User: How can a binder hold a site where greasy helix side chains lie beside a strand whose backbone offers hydrogen bonds, with both acidic and basic residues close by? My target is a polymerase beta nucleotidyltransferase domain-containing protein from Pseudomonadota, and the binder is a nanobody.

Target: MSEQQLALIHNILATWLPAHEVRLFGSRARGTSKPYSDLDLVIMGETPTTLTTMGQLHEAFANSDLPWRVDLVDWASTSPDFRAHIANHSVQLPTPKTL

Starting nanobody: QVQLQESGGGLVQAGGSLRLSCAASGNTFGINDMGWYRQAPGKERELVASITIIGITNYADSVKGRFTISRDNAKNTVYLQMNSLKPEDTAVYYCAAGAGIIRLTGPLREEDFHYWGQGTQVTVSS

Backbone model:
């Protein structure tokens, strides 16, 4: 993923999820991703994300130039079994080098 | 461990209407996307309609304008209103639900659905 794409992702997340840590999971976190792999994000924290916020995230990503399907996991709303998988297989979202 | 129970199938004359219902029960925590698939004899299972947790719908071209998907999130129930039924709509209709992962963008795929109902027969006579 390019620096411009990463900066766009961070901009969207900062706008709609300013109080949450967001991590990568899935193939991009494992280092097994393909160029067309989904962008898999997990919203950390104990407060469930509202449907209103999910709608805003949908609109922001759908209107972006990002070429991948975007998937979201809400940690606060996730089953214990899936939480265990995410905890073992998620990584910090890289920070863009924008100055 | 989610159970999906379809109802509302049956025999109907061409031009008629049916309303399918599918209720999710059991551990429904984290149920997100829901949809309806159908399979006619000798054919591959195909998407009929899908609806995301935030209400974005998608329809097969063959049913657009005739079928309407809706959901009641409080009851974990999805509905399919089928109007202007044709003999070609004859199939077993399956309810499907996805859990854990929310598809924010892009099309829902069959692999995005983790739980499947037993199916309900819809037969449209000419």
């Amino acid at each position: 993923m390019s620096e411009q794409q990463l900066a766009l992702i961070h901009n969207i997340l900062a706008t709609w999820l300013p109080a949450h840590e967001v991590r990568l999971f899935g193939s991009r976190a494992r280092g097994t991703s393909k160029p067309y792999s989904d962008l898999d994000l997990v919203i950390m924290g104990e407060t469930p994300t509202t449907l209103t916020t999910m709608g805003q995230l949908h609109e922001a990503f759908a209107n972006s130039d990002l070429p991948w399907r975007v998937d979201l996991v809400d940690w606060a709303s996730t089953s214990p079994d899936f939480r265990a998988h995410i905890a073992n297989h998620s990584v910090q979202l890289p920070t863009p080098k924008t100055l | 461990q989610v159970q999906l129970q379809e109802s509302g199938g049956g025999l109907v004359q061409a031009g008629g209407s049916l309303r399918l219902s599918c209720a999710a029960s059991g551990n429904t925590f984290g149920i997100n996307d829901m949809g309806w698939y159908r399979q006619a004899p000798g054919k591959e299972r195909e998407l009929v309609a899908s609806i995301t947790i935030i209400g974005i719908t998608n329809y097969a071209d063959s049913v657009k304008g005739r079928f309407t998907i809706s959901r009641d999130n409080a009851k974990n129930t999805v509905y399919l209103q089928m109007n202007s039924l044709k003999p070609e709509d004859t199939a077993v209709y399956y309810c499907a639900a996805g859990a854990g992962i929310i598809r924010l963008t892009g099309p829902l795929r069959e692999e995005d659905f983790h739980y499947w109902g037993q199916g309900t027969q819809v037969t449209v006579s000419s």

Reply: It has to cover the nonpolar surface while giving the polar groups partners. Here, binder CDR3 residues I102, L104 and T105 hydrogen-bond with the target backbone at V70 and L72, CDR2 rests against target helix residues M54 and H58, and charged CDR3 side chains meet target D38, R69 and D71. Numbering runs sequentially along each chain, without an antibody scheme. All structures and binding changes here are computed, not measured. Each mutation is made in the best design so far, the working design.

User: Binder G30, in CDR1, only grazes target S77. What is the expected effect of G30F on binding?

Reply: It is expected to have essentially no effect, so G30 stays. The new ring lies against target S77, T78 and S79, while binder F29 loses contact with T78. The neighbouring rings may simply share a polar patch that offers them little.

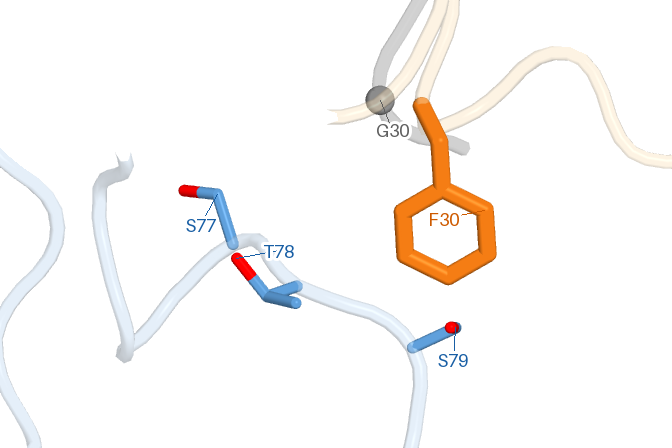
G30F beside target S77, T78 and S79, with the old side chain gray, the new one orange and target residues blue. Dashes in these pictures mark polar contacts in a single prediction; the description keeps to bonds found in a majority of the models.

User: Binder D112, in CDR3, forms a salt bridge with target R69. Does the D112R design lose affinity?

Reply: Yes, it is predicted to lose affinity and is set aside. R112 pairs with target D38 and D71 instead, while target R69 loses its hydrogen bond to binder P107 and its packing with binder R109. Binder R103 already pairs with D71, so another arginine may crowd that spot with positive charge.

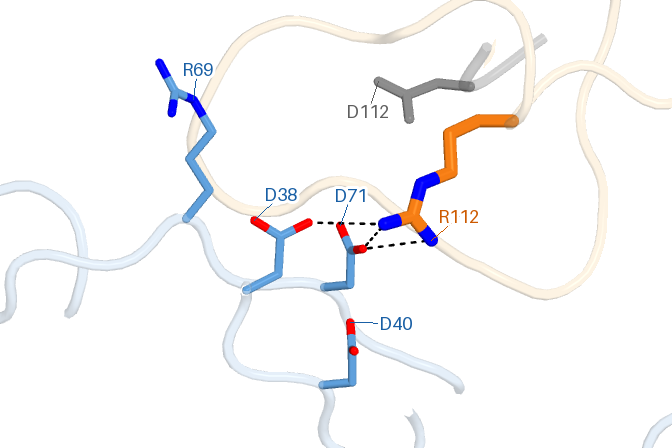
D112R with target D38, D40, R69 and D71.

User: Binder R103 lies against target R69 and D71, close to the like charge of the first and salt-bridged to the second. Estimate whether R103W improves, impairs or maintains binding.

Reply: It likely impairs binding, so the working design stands. Tryptophan touches R69 but not D71, and binder I101 comes away from target F82. The bulky ring may fit poorly and shift the loop.

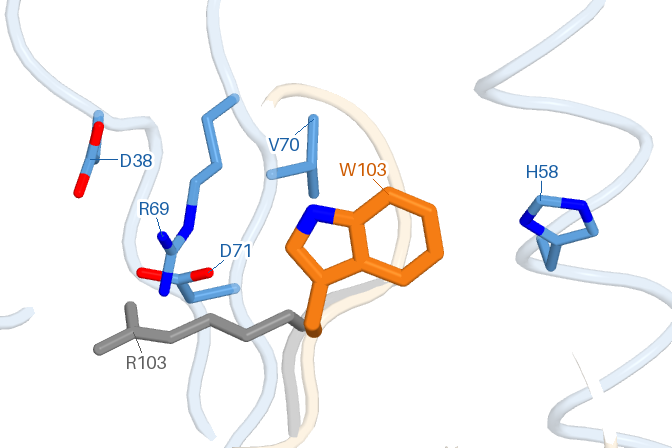
R103W with target D38, R69, V70 and D71.

User: Binder L104 nestles among target H58, F61, V70 and L72, and its backbone hydrogen-bonds to H58 and V70. What should I expect from L104E?

Reply: It is expected to diminish binding greatly, and leucine stays. No reliable bound arrangement emerges, so there are no new contacts to describe. Burying a carboxylate in this largely nonpolar pocket would probably strip away its water with little in return.

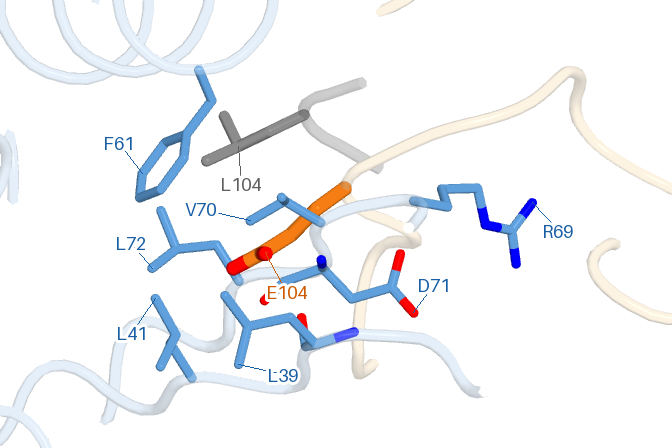
L104E laid onto the earlier design's pose, near target F61, V70 and L72.

User: Does R103K, replacing the binder arginine that touches target R69 and pairs with D71, cost affinity?

Reply: No, predicted affinity is about the same, which leaves the working design unchanged. Lysine keeps the D71 salt bridge and no longer sits against R69. Less packing and less repulsion may roughly cancel.

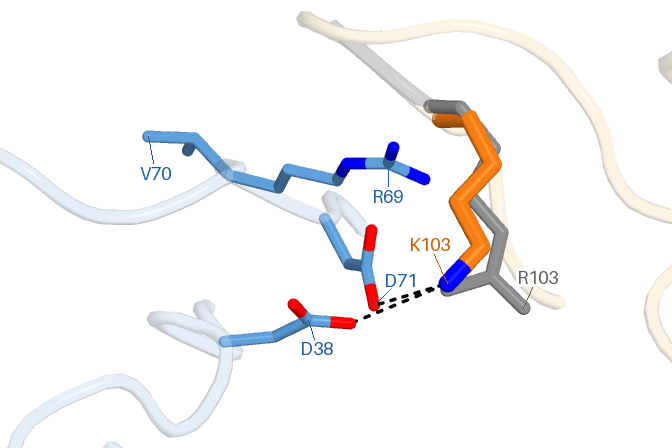
R103K with target D38, R69, V70 and D71.

User: Binder F29, in CDR1, rests on target S77, T78 and S79. Does F29N improve, impair or maintain binding?

Reply: It likely maintains binding, and without a gain F29 stays. Asparagine makes no lasting contact with the target, which suggests that the ring's contacts with this polar loop contribute little.

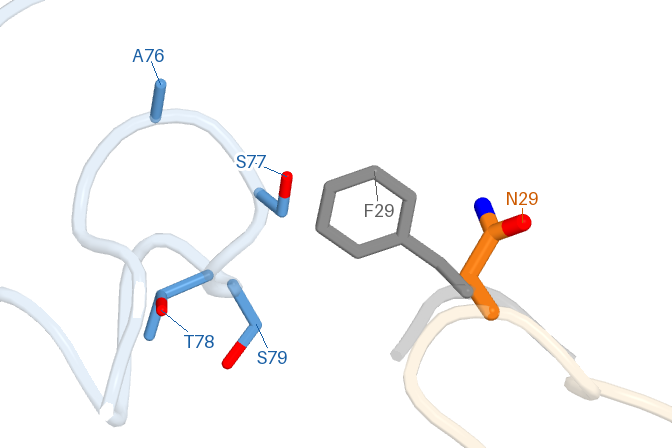
F29N beside target S77, T78 and S79.

User: Binder T105 touches target F61 and A62, and both its backbone and its hydroxyl hydrogen-bond to the backbone of target V70. What is the expected effect of T105V?

Reply: It is expected to enhance binding, and V105 enters the working design. Valine replaces the hydroxyl with a methyl, keeps the backbone bond, and fits against V70 as well as F61 and A62. Better nonpolar packing apparently outweighs losing the hydroxyl's bond, along with binder P107's bond to target R69 and binder R109's salt bridge to D38 and packing against R69.

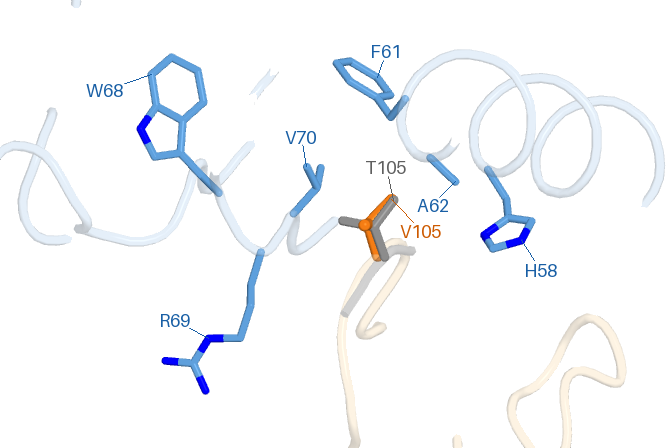
T105V among target F61, A62 and V70.

User: The next design combines I53V and V105S. Binder I53, in CDR2, brushes target L51 and M54, while V105 sits against F61, A62 and V70. Does it lose affinity?

Reply: Yes, the predicted loss is large, and neither mutation is kept. V53 contacts L51. S105 keeps the backbone bond and restores a hydroxyl bond to V70, and the lost P107 and R109 contacts return, but the nonpolar packing at 105 disappears. That is a plausible cause, although this design does not separate the two mutations.

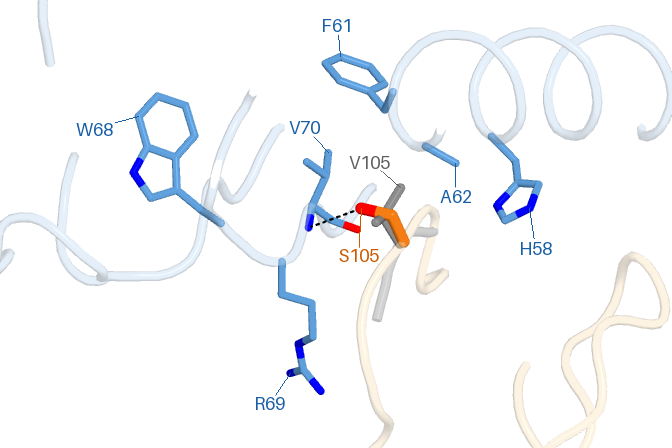
V105S among target F61, A62 and V70.

User: Estimate how binding responds to V105G alone, in place of the binder valine that meets target F61, A62 and V70.

Reply: It likely impairs binding severely, so valine stays. The prediction settles on no trustworthy complex. Glycine has no side chain to cover that patch and probably also loosens the backbone that pairs with V70.

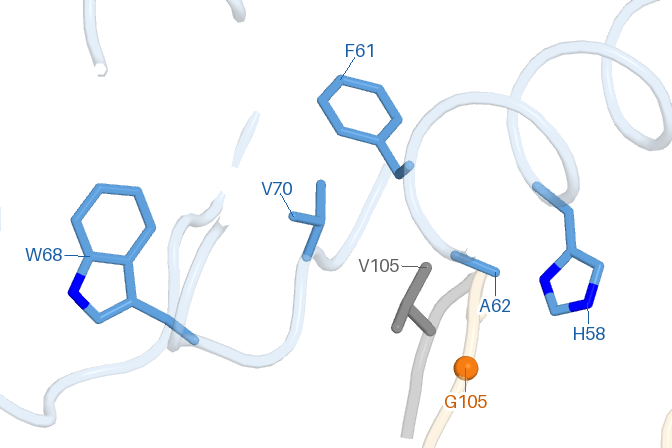
V105G with target H58, F61, A62 and V70.

User: In the working design, binder R103 bridges to target D38 and D71 and lies against R69, while I53 skims target L51 and M54. What is expected of I53V with R103L?

Reply: Together they are expected to have little effect on binding, and neither is carried forward. V53 only grazes L51. L103 touches R69 and has no salt bridges, but binder P107 gains a hydrogen bond to R69, and binder R109 and D112 gain salt bridges to D38 and R69, respectively. These may compensate, suggesting that position 103 need not be charged.

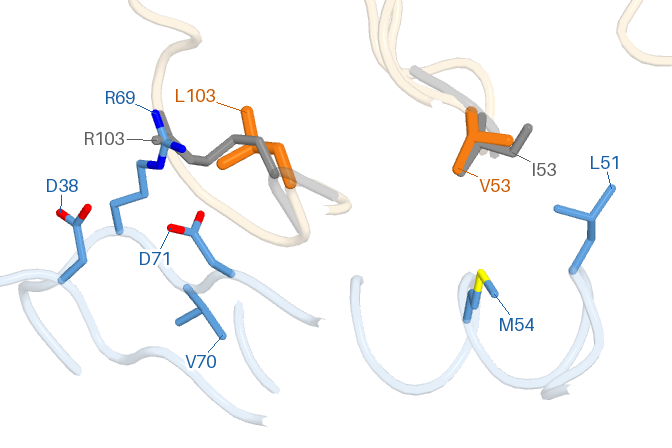
R103L and I53V with target L51, M54, R69 and D71.

User: Binder L104 now contacts target L57, H58, F61 and V70, with backbone bonds to H58 and V70. Does L104P lose affinity?

Reply: Yes, predicted affinity falls sharply, and the mutation is dropped. No dependable binding geometry is found. Proline lacks an amide hydrogen and restricts the backbone, so it probably disrupts the strand pairing as well as leaving the pocket underfilled.

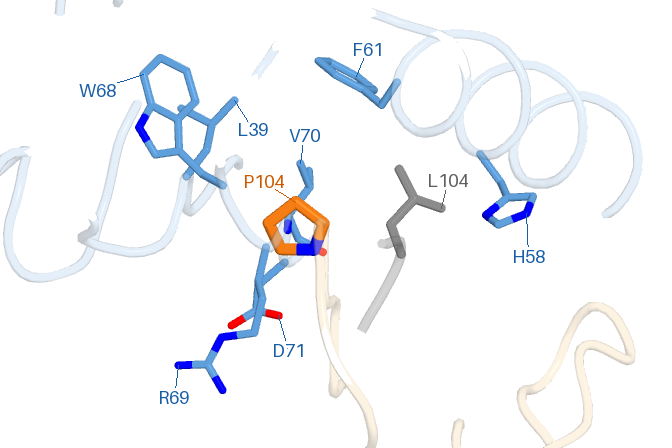
L104P laid onto the earlier design's pose, near target H58, F61 and V70.

User: Binder G106 makes only glancing contact with target R69. Would G106F improve, impair or maintain binding?

Reply: It likely impairs binding greatly, so glycine stays. F106 reaches target H58, and binder P107, R109 and D112 gain polar contacts, while R103 stops packing against R69. These contacts do not explain so large a loss. Perhaps the loop needs a turn that glycine adopts most easily.

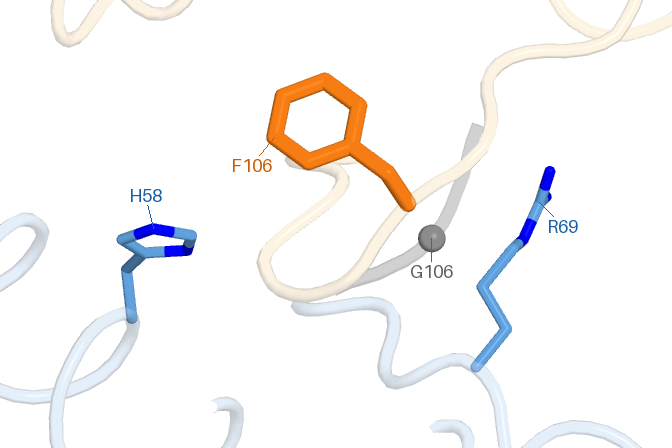
G106F with target H58 and R69.

User: What is the expected effect of R103G, given that this binder arginine touches target R69 and pairs with D38 and D71?

Reply: It is expected to diminish binding greatly and is not kept. The binder cannot be placed with confidence. Since the design containing L103 holds up without the charge, the likelier cause is excess flexibility between the strand-pairing residues I102 and L104.

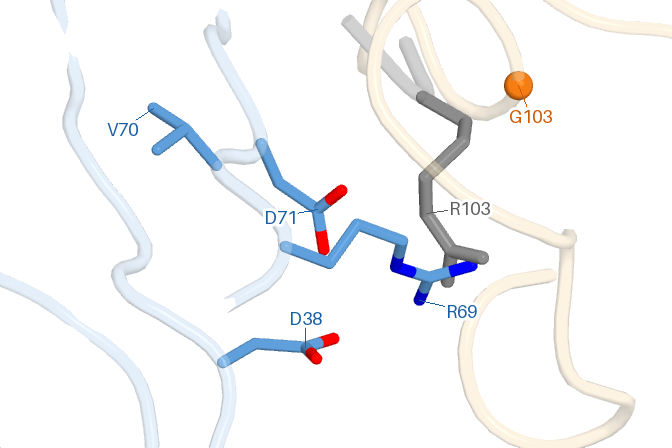
R103G with target D38, R69, V70 and D71.

User: Binder I102 rests against target M54 and L72 and pairs with the L72 backbone. Does I102Y lose affinity?

Reply: Yes, a loss is predicted, so isoleucine stays. Tyrosine keeps the same contacts, and binder P107 and R109 even gain packing against target R69, so the contacts leave the result unexplained. A compact, beta-branched residue may suit this strand-like segment better.

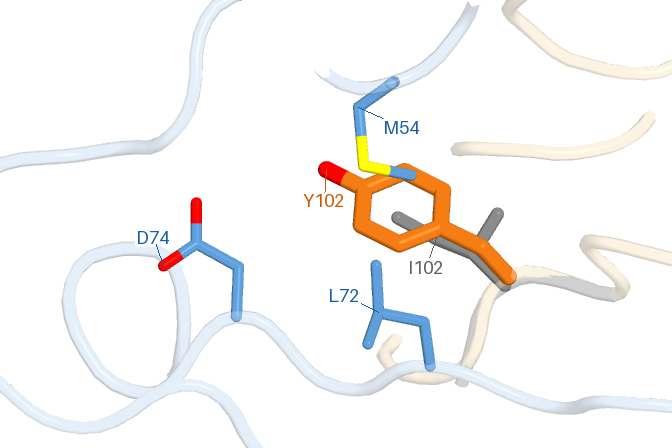
I102Y with target M54, L72 and D74.

User: Estimate the effect of L104I, where the binder leucine sits among target L57, H58, F61 and V70.

Reply: It likely impairs binding, and leucine remains. Isoleucine preserves the backbone bonds and touches H58, V70 and L72, but loses L57 and F61. Branching nearer the backbone seems to limit its reach toward the helix, so shape appears to matter as well as hydrophobicity.

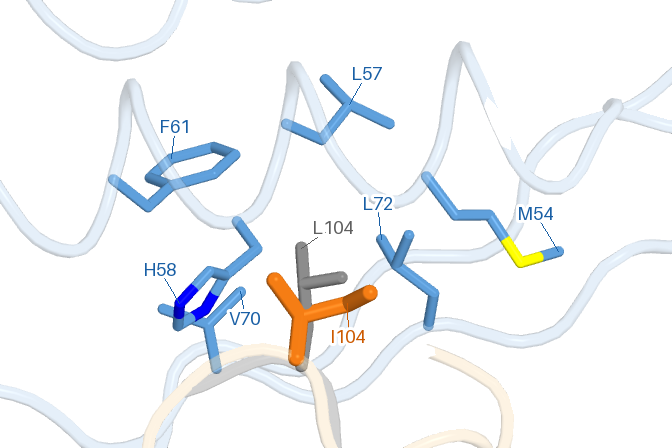
L104I among target L57, H58, F61, V70 and L72.

User: What should R103Y do to binding, in place of the binder arginine's contacts with target D38, R69 and D71?

Reply: It is expected to diminish binding and is set aside. Tyrosine lies against R69 and D71 without the salt bridges, while binder P107 and R109 regain contacts with R69, and R109 with D38. As with tryptophan, a large aromatic ring seems ill suited to this charged cluster.

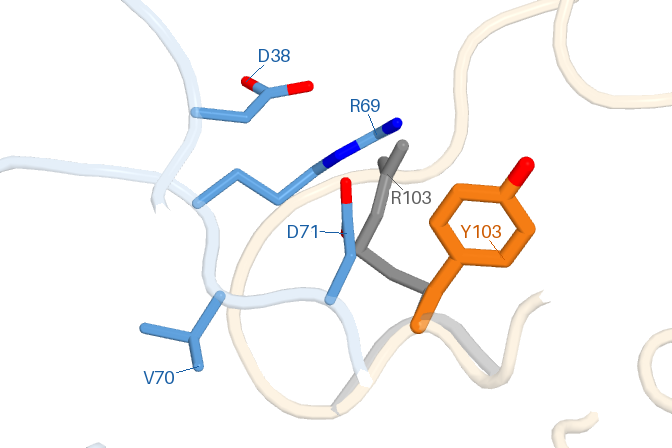
R103Y with target D38, R69, V70 and D71.

User: Now take R103T with L108I. Binder R103 engages target D38, R69 and D71, while L108, also in CDR3, has no persistent target contact. Does this design lose affinity?

Reply: No, it is predicted to gain affinity, and both mutations join the working design. T103 only brushes R69, V70 and D71, and I108 makes no steady contact either. Binder P107 regains its hydrogen bond to R69, while R109 pairs with D38 and lies against R69. Threonine may favor an extended backbone and leave its neighbours room, or isoleucine may help shape the loop, but neither can be credited alone.

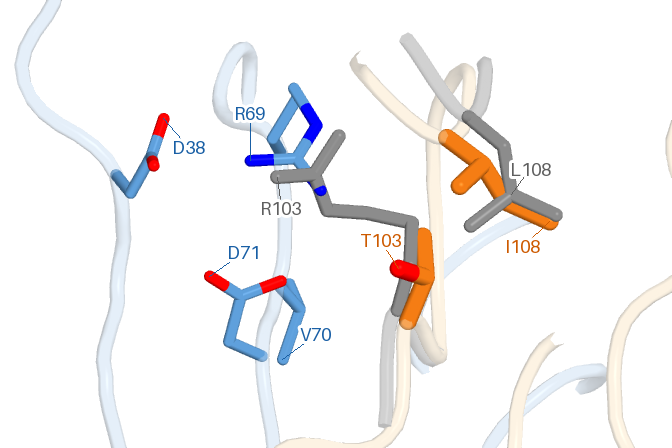
R103T and L108I with target D38, R69, V70 and D71.

User: Binder P107 leans on target R69 and hydrogen-bonds to it through the backbone. Does P107L improve, impair or maintain binding?

Reply: It likely impairs binding severely, so proline stays. No convincing bound structure emerges. Leucine has the same backbone carbonyl, so the loss may come from removing the ring that holds the loop in shape.

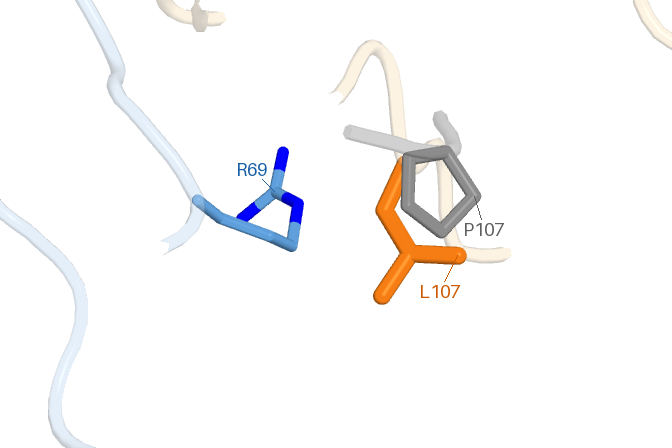
P107L laid onto the earlier design's pose, beside target R69.

User: Binder D112 forms a salt bridge with target R69 in the current working design. What is the expected effect of D112R here?

Reply: It is expected to enhance binding, and R112 is kept. It pairs with target D71 despite the nearby positive charge of R69, and binder I101 gains contact with target F25. The same mutation is unfavorable in the starting design, where R103 already pairs with D71. With threonine at 103, that acid is probably free for R112, although V105 and I108 also distinguish the two backgrounds.

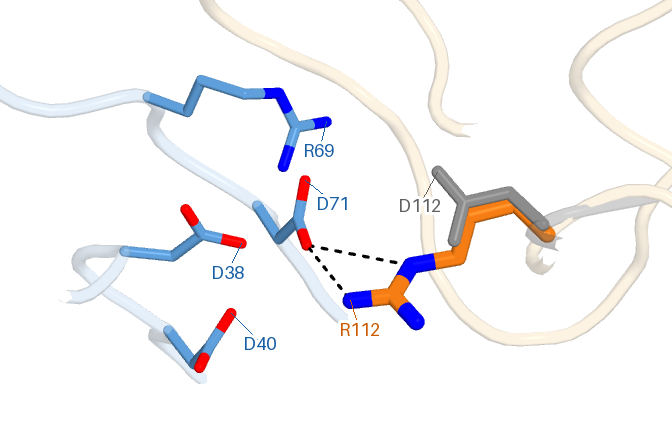
D112R with target D38, D40, R69 and D71.

User: Which design is best overall?

Reply: The one carrying R103T, T105V, L108I and D112R. It is predicted to bind far better than the start, and its interface is modelled with confidence.

Final nanobody: QVQLQESGGGLVQAGGSLRLSCAASGNTFGINDMGWYRQAPGKERELVASITIIGITNYADSVKGRFTISRDNAKNTVYLQMNSLKPEDTAVYYCAAGAGIITLVGPIREERFHYWGQGTQVTVSS

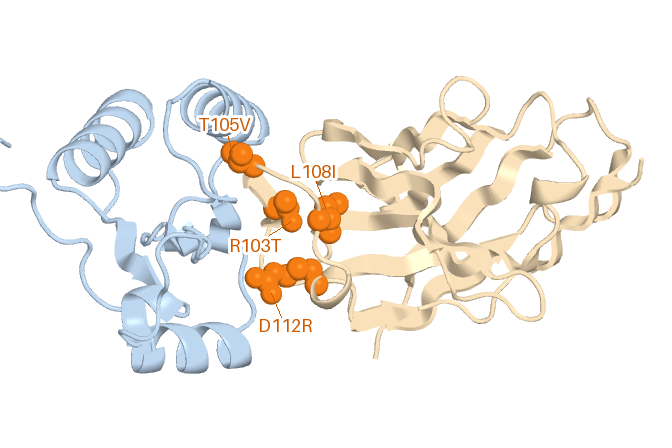
The whole final complex, with the target pale blue, the binder pale orange and the side chains that differ from the start as orange spheres.

User: What does this target want from a binder?

Reply: The predictions favor a CDR3 that pairs with the target backbone at V70 and L72 while fitting aliphatic side chains against the helix. That means binder isoleucine at 102 against target M54 and L72, leucine at 104 reaching L57, H58 and F61, and valine at 105 over F61 and A62. Binder G106 and P107 are favored too, probably for loop shape. Binder I101, I54 and I56 add packing but are untested, while CDR1 positions 29 and 30 seem to matter little.

At the charged edge, the favored arrangement is a small threonine at binder 103, tested only alongside I108, with R109 facing target D38 and R112 facing D71. The predictions disfavor aromatics at 102, 103 or 106, glycine at 103 or 105, glutamate, proline or even isoleucine at 104, and leucine at 107. They also suggest avoiding any trade of nonpolar packing at 105 for a hydrogen bond, and any arrangement that sends two arginines toward target D71.